The starting design was an antibody Fv, with a heavy chain (HC) and a light chain (LC), set against the strands and neighbouring loops of a DUF4340 domain-containing protein. All structures and binding outcomes described here were computed by a predictive model, not measured.

Target: MGQLLRLNFENVDNTFKLLSALPNDRRVDELELLVNGEMKVLQRDGEKWKFKDNENFDSNRLADAIGKAITLRFRII

Starting design: VH: QVQLVQSGAEVKKPGASVKVSCKAFGYIFTGAQIHWVRQAPGQGLEWVGWISALNGNTRYAQKFQGRVTMTRDTSISTAYMELSRLRSDDTAVYYCARQDLELVPRLDSWGQGTMVTVSS VL: DIQMTQSPSSVSASVGDRVTIACQASQYVKSGLNWYQQRPGKAPQLLIYAASSLQSGVPSRFSGSGSGTDFTLTINSLQPEDFATYYCQQTYSSPWTFGGGTKLEIK

Structure prediction before any mutation:
């Protein structure tokens, strides 16, 4: 279970925590997270990230921001 | 030691509003969410919603949407739940409970409860 | 919303008995299930989180098991203080719904 991380996105503080183990090759299509204290599954959506089974545009912009932060921090492909 | 202390019992008429407070002690208030859970006499527990002490974001159960408002004041480590347009079936004990955001999701500390009675 | 069904709704038992309480989720909740004890006139207290993890200060005679949709709370060697109502709660998806409760009574 990963460290609790913070992200300011559009002037709102958010928290997230990676729950998934990362594979050695860093090739990941889905990640389990706590986002603002709630369980979410983050999926690739082309070059972006979205929350699984979520069509809300605004929350998926947050999903993409979190996914990019995780990609940089943990060097996922 | 973590402690949540709630405001005292309330008696209200149908159509009124009630605001219950929950003051937190013994932990960093902004590191947690406060959940509200109610229990009608002789009944089970019912989840009402949560508020993030960090940013004020809320999530409400659908049955309370439009009638419940949760707020917090970080300067006094206090969360509030206001329920409007009260009905007799809102008579219940209302609990606040803490979710530490550093931990796997759970409600590990509960307030003593606030009895809200709605009677004509 | 995920519905939580507890069974039985009540059970009578004696001090020293072993009691098992079941909780079933209407949808997959992985291990996002907690158990609470509520003594009469008191607030609930957390016993088990993440299906099987014992909360600090809770006696080891309490244990939890299960994943997915089917979960069990077991109390070994009942003590007088264990006569209470027990609730499960899923924490996988908002709203964090509770089971209907199981009242454990002295026989």

Numbering runs sequentially along each chain, and residues without an HC or LC label belong to the target. Glu38 received hydrogen bonds from HC Trp50 and LC Ser94 and formed a salt bridge with HC Arg59, which also lay near the like charge of Lys40. HC Asn55 and HC Gln99 bonded to the target's backbone, HC Glu102 reached Leu4 and Lys17, and LC Lys30 paired with Glu32. HC Leu54 rested against Asp13, HC Val104 against Met1, HC Pro105 against Leu34 and LC Tyr92 against Met39. This design was the first baseline, the running best from which each candidate was made and against which it was judged.

The first candidate changed LC glycine 32 to phenylalanine, in CDR-L1, and predicted affinity rose. Glycine had made no lasting contact, whereas the new ring lay against Leu19, probably burying hydrophobic surface that had gone unused. The edit was kept.

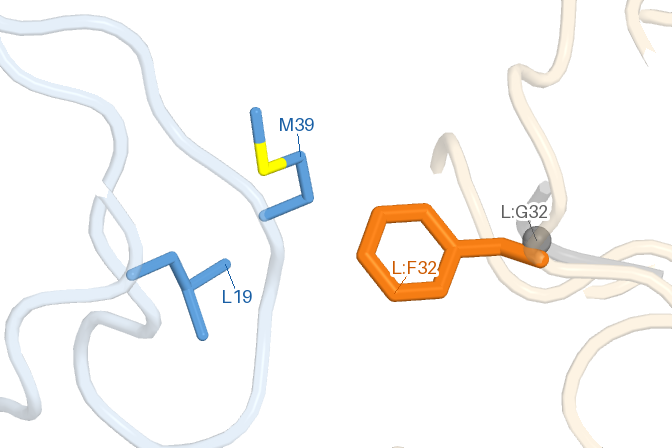
LC glycine 32 to phenylalanine, with the old residue gray, the new one orange and target Leu19 and Met39 blue. Throughout, dashed lines are the polar contacts of just the one model drawn; some don't hold up in repeat predictions, and the text doesn't count them.

Changing HC glutamate 102 to aspartate, in CDR-H3, was predicted to boost binding. Both residues touched Leu4 and hydrogen-bonded to Lys17 through their own backbone, but aspartate added a salt bridge to that lysine. Being one methylene shorter apparently put the same charge in a better place. This became the baseline.

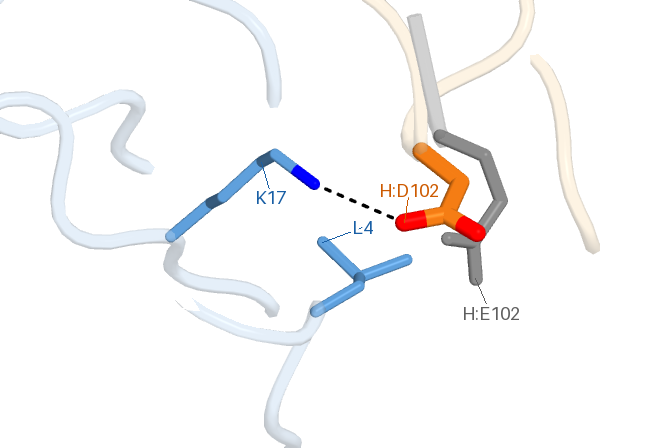
HC glutamate 102 to aspartate, with target Leu4 and Lys17.

With LC tyrosine 92 to glutamine, in CDR-L3, computed binding went down. The ring had leaned on Met39, which glutamine only grazed. Methionine pairs well with aromatic faces, and the loss seemingly outweighed two gains, an HC Pro105 contact with Met39 and a renewed LC Ser94 hydrogen bond to Glu38. Tyrosine stayed.

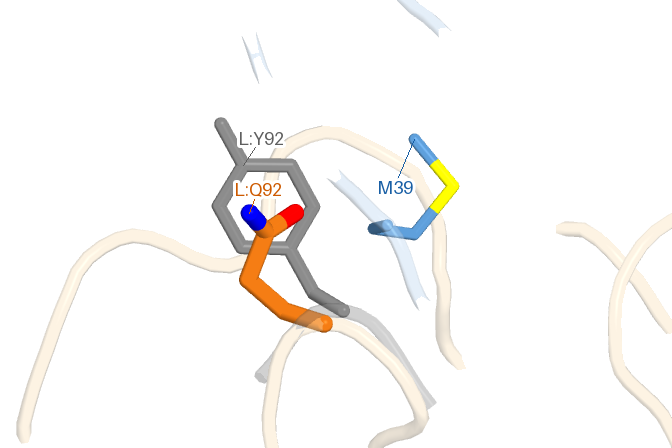
LC tyrosine 92 to glutamine, with target Met39.

HC proline 105 to glutamate, in CDR-H3, gave a far poorer predicted binder and was discarded. Proline had sat against Leu34, but the variant could not be placed reliably, so its contacts are unknown. A charge beside leucine and a less rigid loop are both plausible costs.

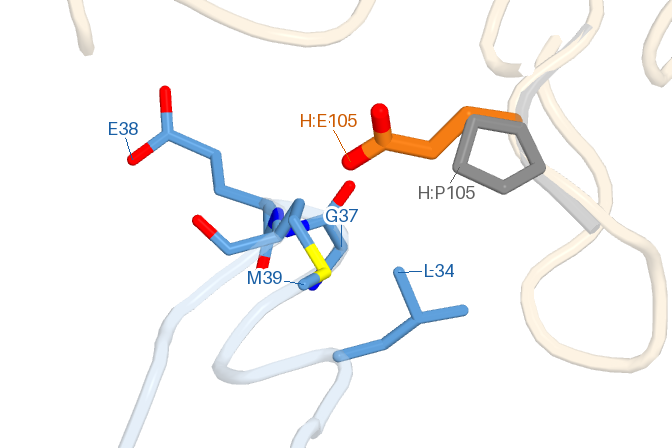
HC proline 105 to glutamate, laid onto the earlier design's pose, with target Leu34, Gly37, Glu38 and Met39.

The next candidate took HC proline 105 to tryptophan, and predicted affinity fell sharply. Again no dependable arrangement emerged, and the edit was dropped. Hydrophobic character alone was apparently not enough to replace the compact ring beside Leu34.

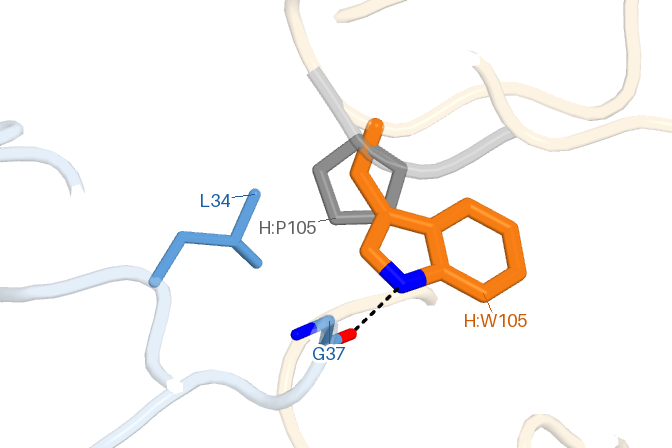
HC proline 105 to tryptophan, with target Leu34 and Gly37.

HC valine 104 to leucine, also in CDR-H3, made a better predicted binder. In this baseline valine no longer held its initial contact with Met1. Leucine restored it, presumably because an extra carbon carried the nonpolar branch farther out. The edit was carried forward.

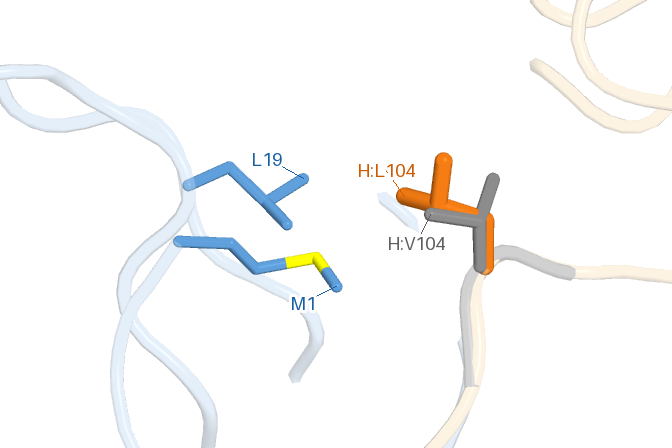
HC valine 104 to leucine, with target Met1 and Leu19.

When the edit was HC proline 105 to glutamine, computed binding went down steeply. Glutamine still met Leu34, so the contacts do not explain the result. Since charged, aromatic and polar replacements all fared badly, proline probably mattered for the shape it imposed on the loop. It was retained.

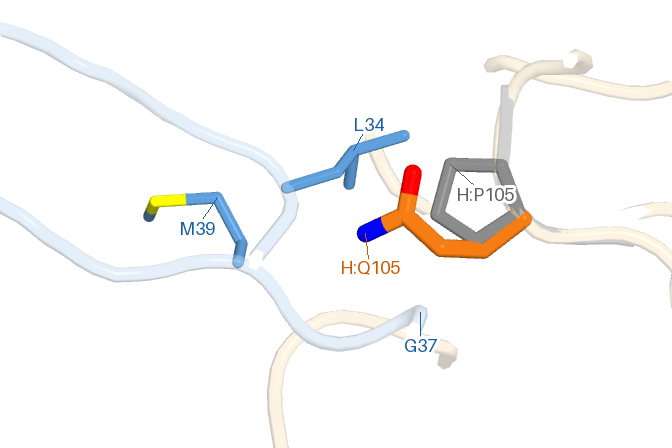
HC proline 105 to glutamine, with target Leu34, Gly37 and Met39.

Switching HC tryptophan 50 to lysine, in CDR-H2, raised predicted affinity. Tryptophan had lain against Glu38 and hydrogen-bonded to it. Lysine kept the packing and formed a salt bridge, likely a better match for the carboxylate. Nearby, HC Gln33 gained a hydrogen bond to the backbone of Asn36. Lysine joined the baseline.

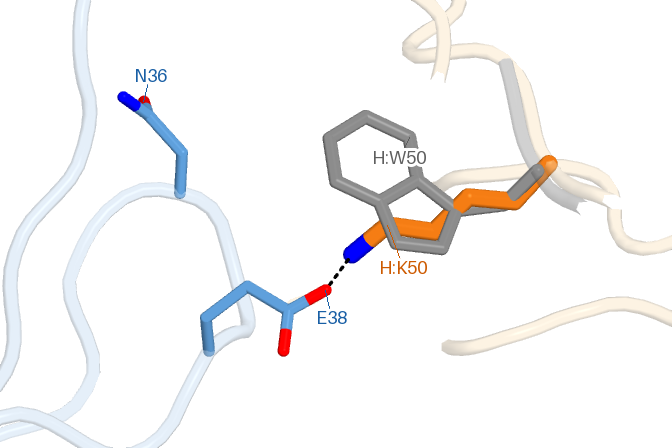
HC tryptophan 50 to lysine, with target Asn36 and Glu38.

HC glutamine 99 to isoleucine, in CDR-H3, was predicted to diminish binding greatly. The amide had hydrogen-bonded to the backbone of Gly37, which isoleucine merely brushed, and the LC Ser94 bond to Glu38 also disappeared. A hydrocarbon side chain probably left that backbone without a polar partner. The baseline stood.

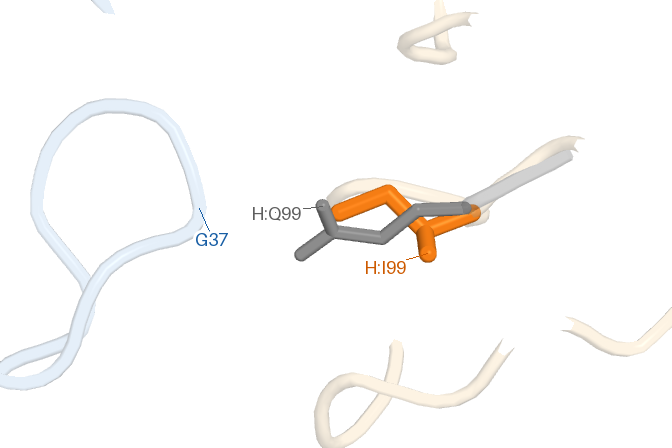
HC glutamine 99 to isoleucine, with target Gly37.

In CDR-H2, HC asparagine 55 to isoleucine produced a much poorer predicted binder and was set aside. Asparagine had touched Val12 and bonded to the backbone of Asp13, while isoleucine simply rested on Asp13. HC Leu54 lost Asp13 and HC Asp102 lost Leu4, although LC Lys30 gained packing against Glu32. The hydrogen bond may have helped align the wider interface.

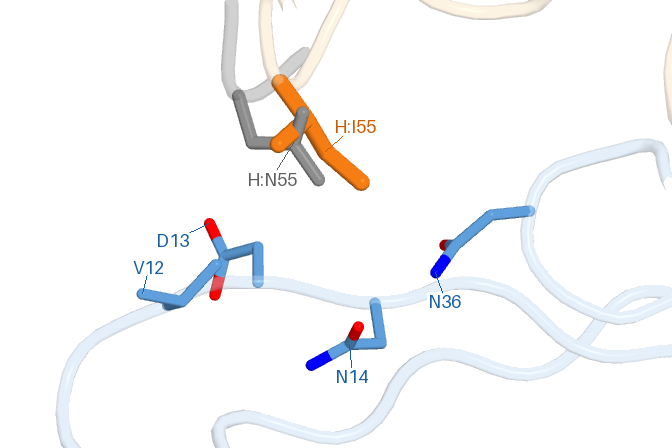
HC asparagine 55 to isoleucine, with target Val12, Asp13, Asn14 and Asn36.

On changing HC aspartate 102 to tyrosine, predicted affinity fell a long way. The Leu4 contact and the backbone bond to Lys17 survived, but the salt bridge did not. That points again to the value of the charge pair, though the ring's bulk may have added to the cost. Aspartate remained.

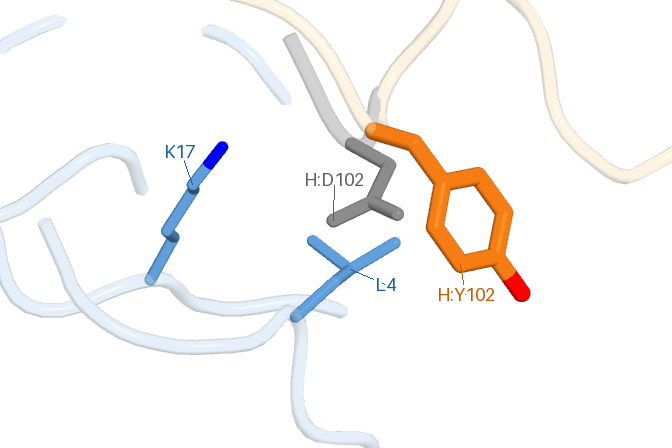
HC aspartate 102 to tyrosine, with target Leu4 and Lys17.

HC leucine 101 to tyrosine, in CDR-H3, lowered computed binding and was not kept. Leucine had only skimmed Leu4, Thr15, Lys17, Asn36 and Gly37, whereas tyrosine pressed against all of them except Lys17. The contacts leave the decline unexplained, a reminder that closer packing need not mean a better fit.

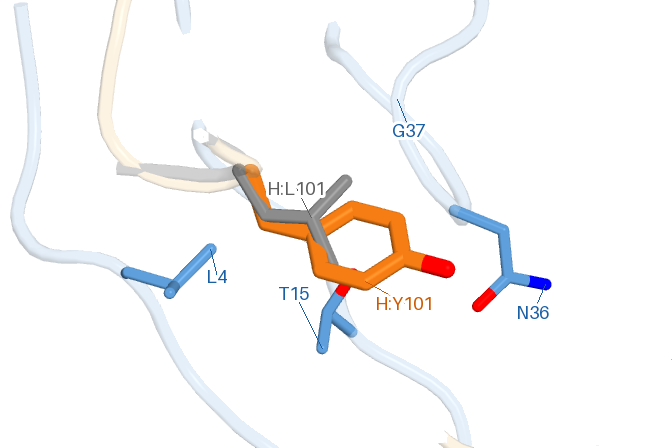
HC leucine 101 to tyrosine, with target Leu4, Thr15, Asn36 and Gly37.

The candidate carrying HC aspartate 102 to proline was a far poorer predicted binder, and the baseline was unchanged. Its position on the target was uncertain. Proline has neither a charge nor a backbone NH, so it may have undone the pairing with Lys17 while also bending the loop.

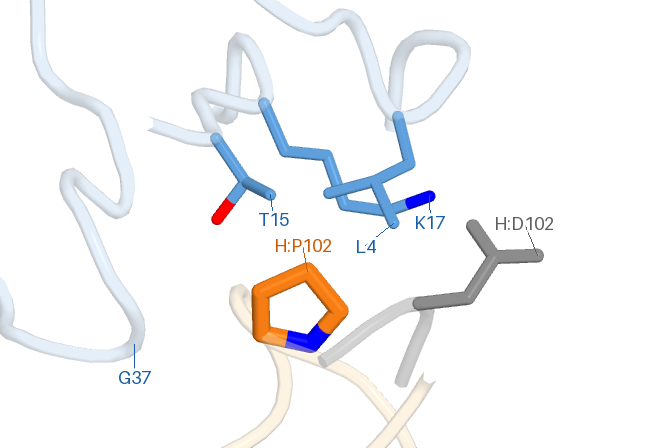
HC aspartate 102 to proline, laid onto the earlier design's pose, with target Leu4, Thr15, Lys17 and Gly37.

With HC lysine 50 to glycine, computed binding went far down. The packing and salt bridge with Glu38 vanished, the antibody shifted, and LC Ser94 lost its bond to the same glutamate. A side chain reaching Glu38 from here appeared to anchor the complex, and lysine stayed.

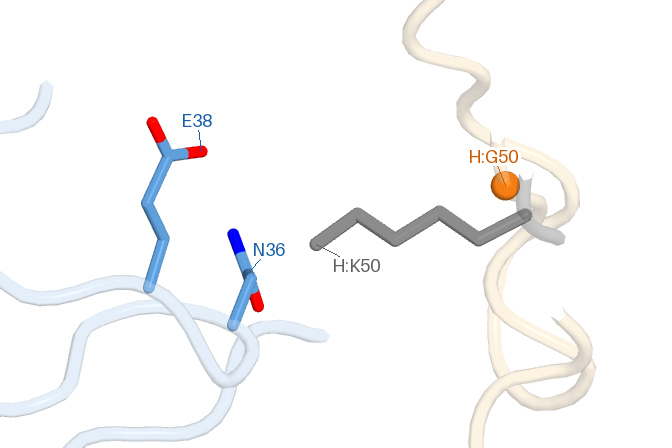
HC lysine 50 to glycine, with target Asn36 and Glu38.

HC leucine 101 to threonine was predicted to diminish binding severely and was dropped. No trustworthy placement was found, so contacts could not be compared. Taken with the tyrosine result, this suggests that a medium-sized aliphatic residue suited the position, however lightly it touched the target.

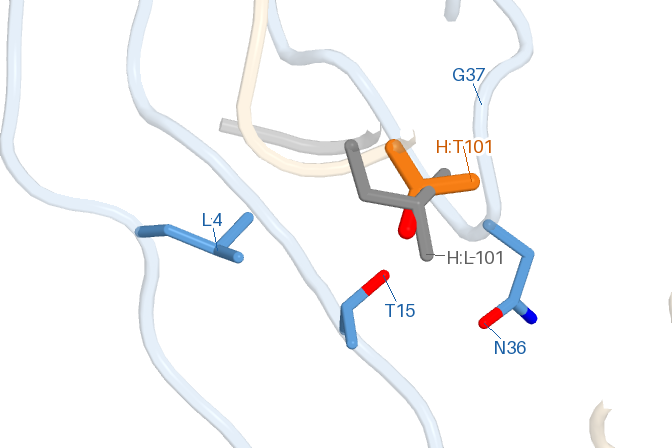
HC leucine 101 to threonine, with target Leu4, Thr15, Asn36 and Gly37.

In CDR-L3, LC serine 94 to tyrosine made predicted affinity fall. The ring lay against Glu38 in place of serine's hydrogen bond. HC Lys50 also lost its salt bridge to Glu38, and HC Gln33 its bond to Asn36, as though the added bulk had disturbed the polar network. Serine was retained.

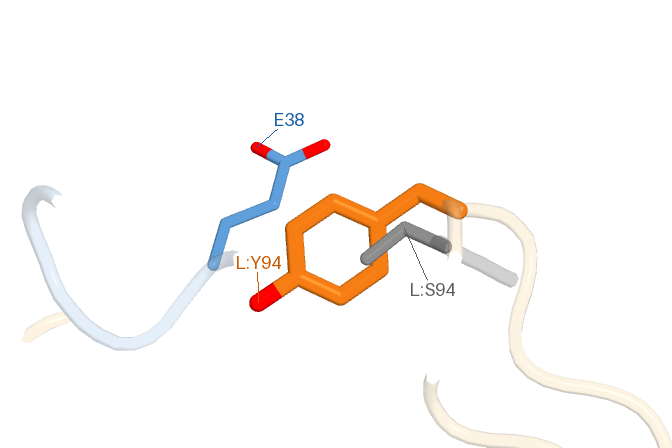
LC serine 94 to tyrosine, with target Glu38.

After the edit of HC glutamine 33 to asparagine, in CDR-H1, computed binding went up. Both amides hydrogen-bonded to the backbone of Asn36, so the contacts do not account for the gain. Perhaps the shorter side chain gave up less freedom in making the same bond. The edit was kept.

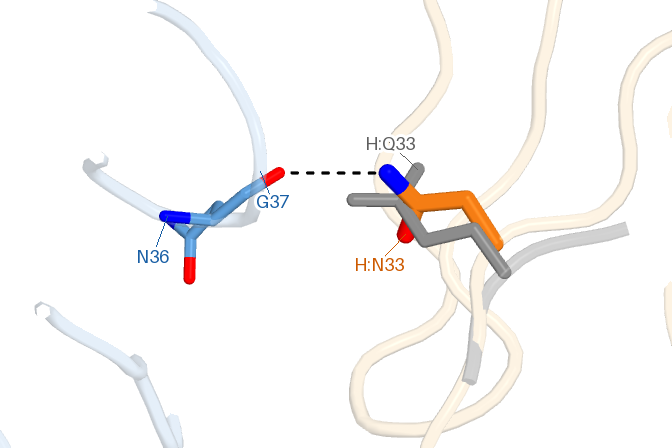
HC glutamine 33 to asparagine, with target Asn36 and Gly37.

That candidate was the best of the series and a far better predicted binder than the start, with a confidently modelled interface. It combined LC Phe32 with HC Asn33, HC Lys50, HC Asp102 and HC Leu104.

Final design: VH: QVQLVQSGAEVKKPGASVKVSCKAFGYIFTGANIHWVRQAPGQGLEWVGKISALNGNTRYAQKFQGRVTMTRDTSISTAYMELSRLRSDDTAVYYCARQDLDLLPRLDSWGQGTMVTVSS VL: DIQMTQSPSSVSASVGDRVTIACQASQYVKSFLNWYQQRPGKAPQLLIYAASSLQSGVPSRFSGSGSGTDFTLTINSLQPEDFATYYCQQTYSSPWTFGGGTKLEIK

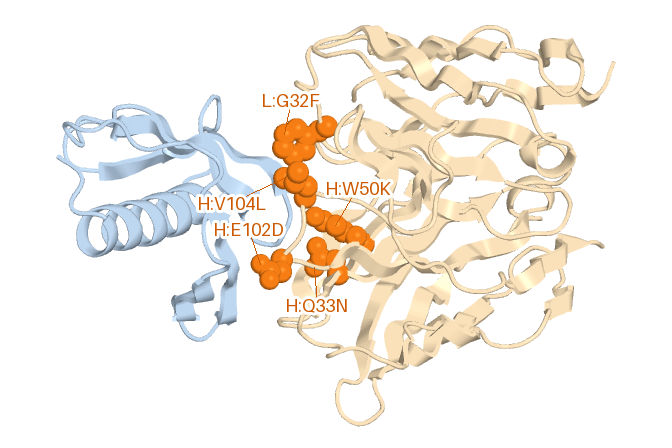
The whole final complex, with the target pale blue, the binder pale orange and the side chains that differ from the start as orange spheres.

Against this target, the predictions favor well-placed opposite charges: lysine at HC 50 for Glu38, supported by a small hydroxyl at LC 94, and aspartate at HC 102 for Lys17. LC Lys30 also paired with Glu32, but was never varied. Along the target's backbone they favor amides, with asparagine at HC 33 for Asn36, asparagine at HC 55 for Asp13 and glutamine at HC 99 for Gly37.

For the nonpolar surface they favor leucine at HC 104 beside Met1, proline at HC 105 beside Leu34, and aromatic rings at LC 92 and LC 32. Both rings lay against Met39 in the final model, although LC Phe32 had first met Leu19. The predictions argue against replacing HC Pro105 or HC Leu101, trading backbone-binding amides for hydrocarbon, removing the charges at HC 50 or HC 102, and crowding Glu38 from LC 94.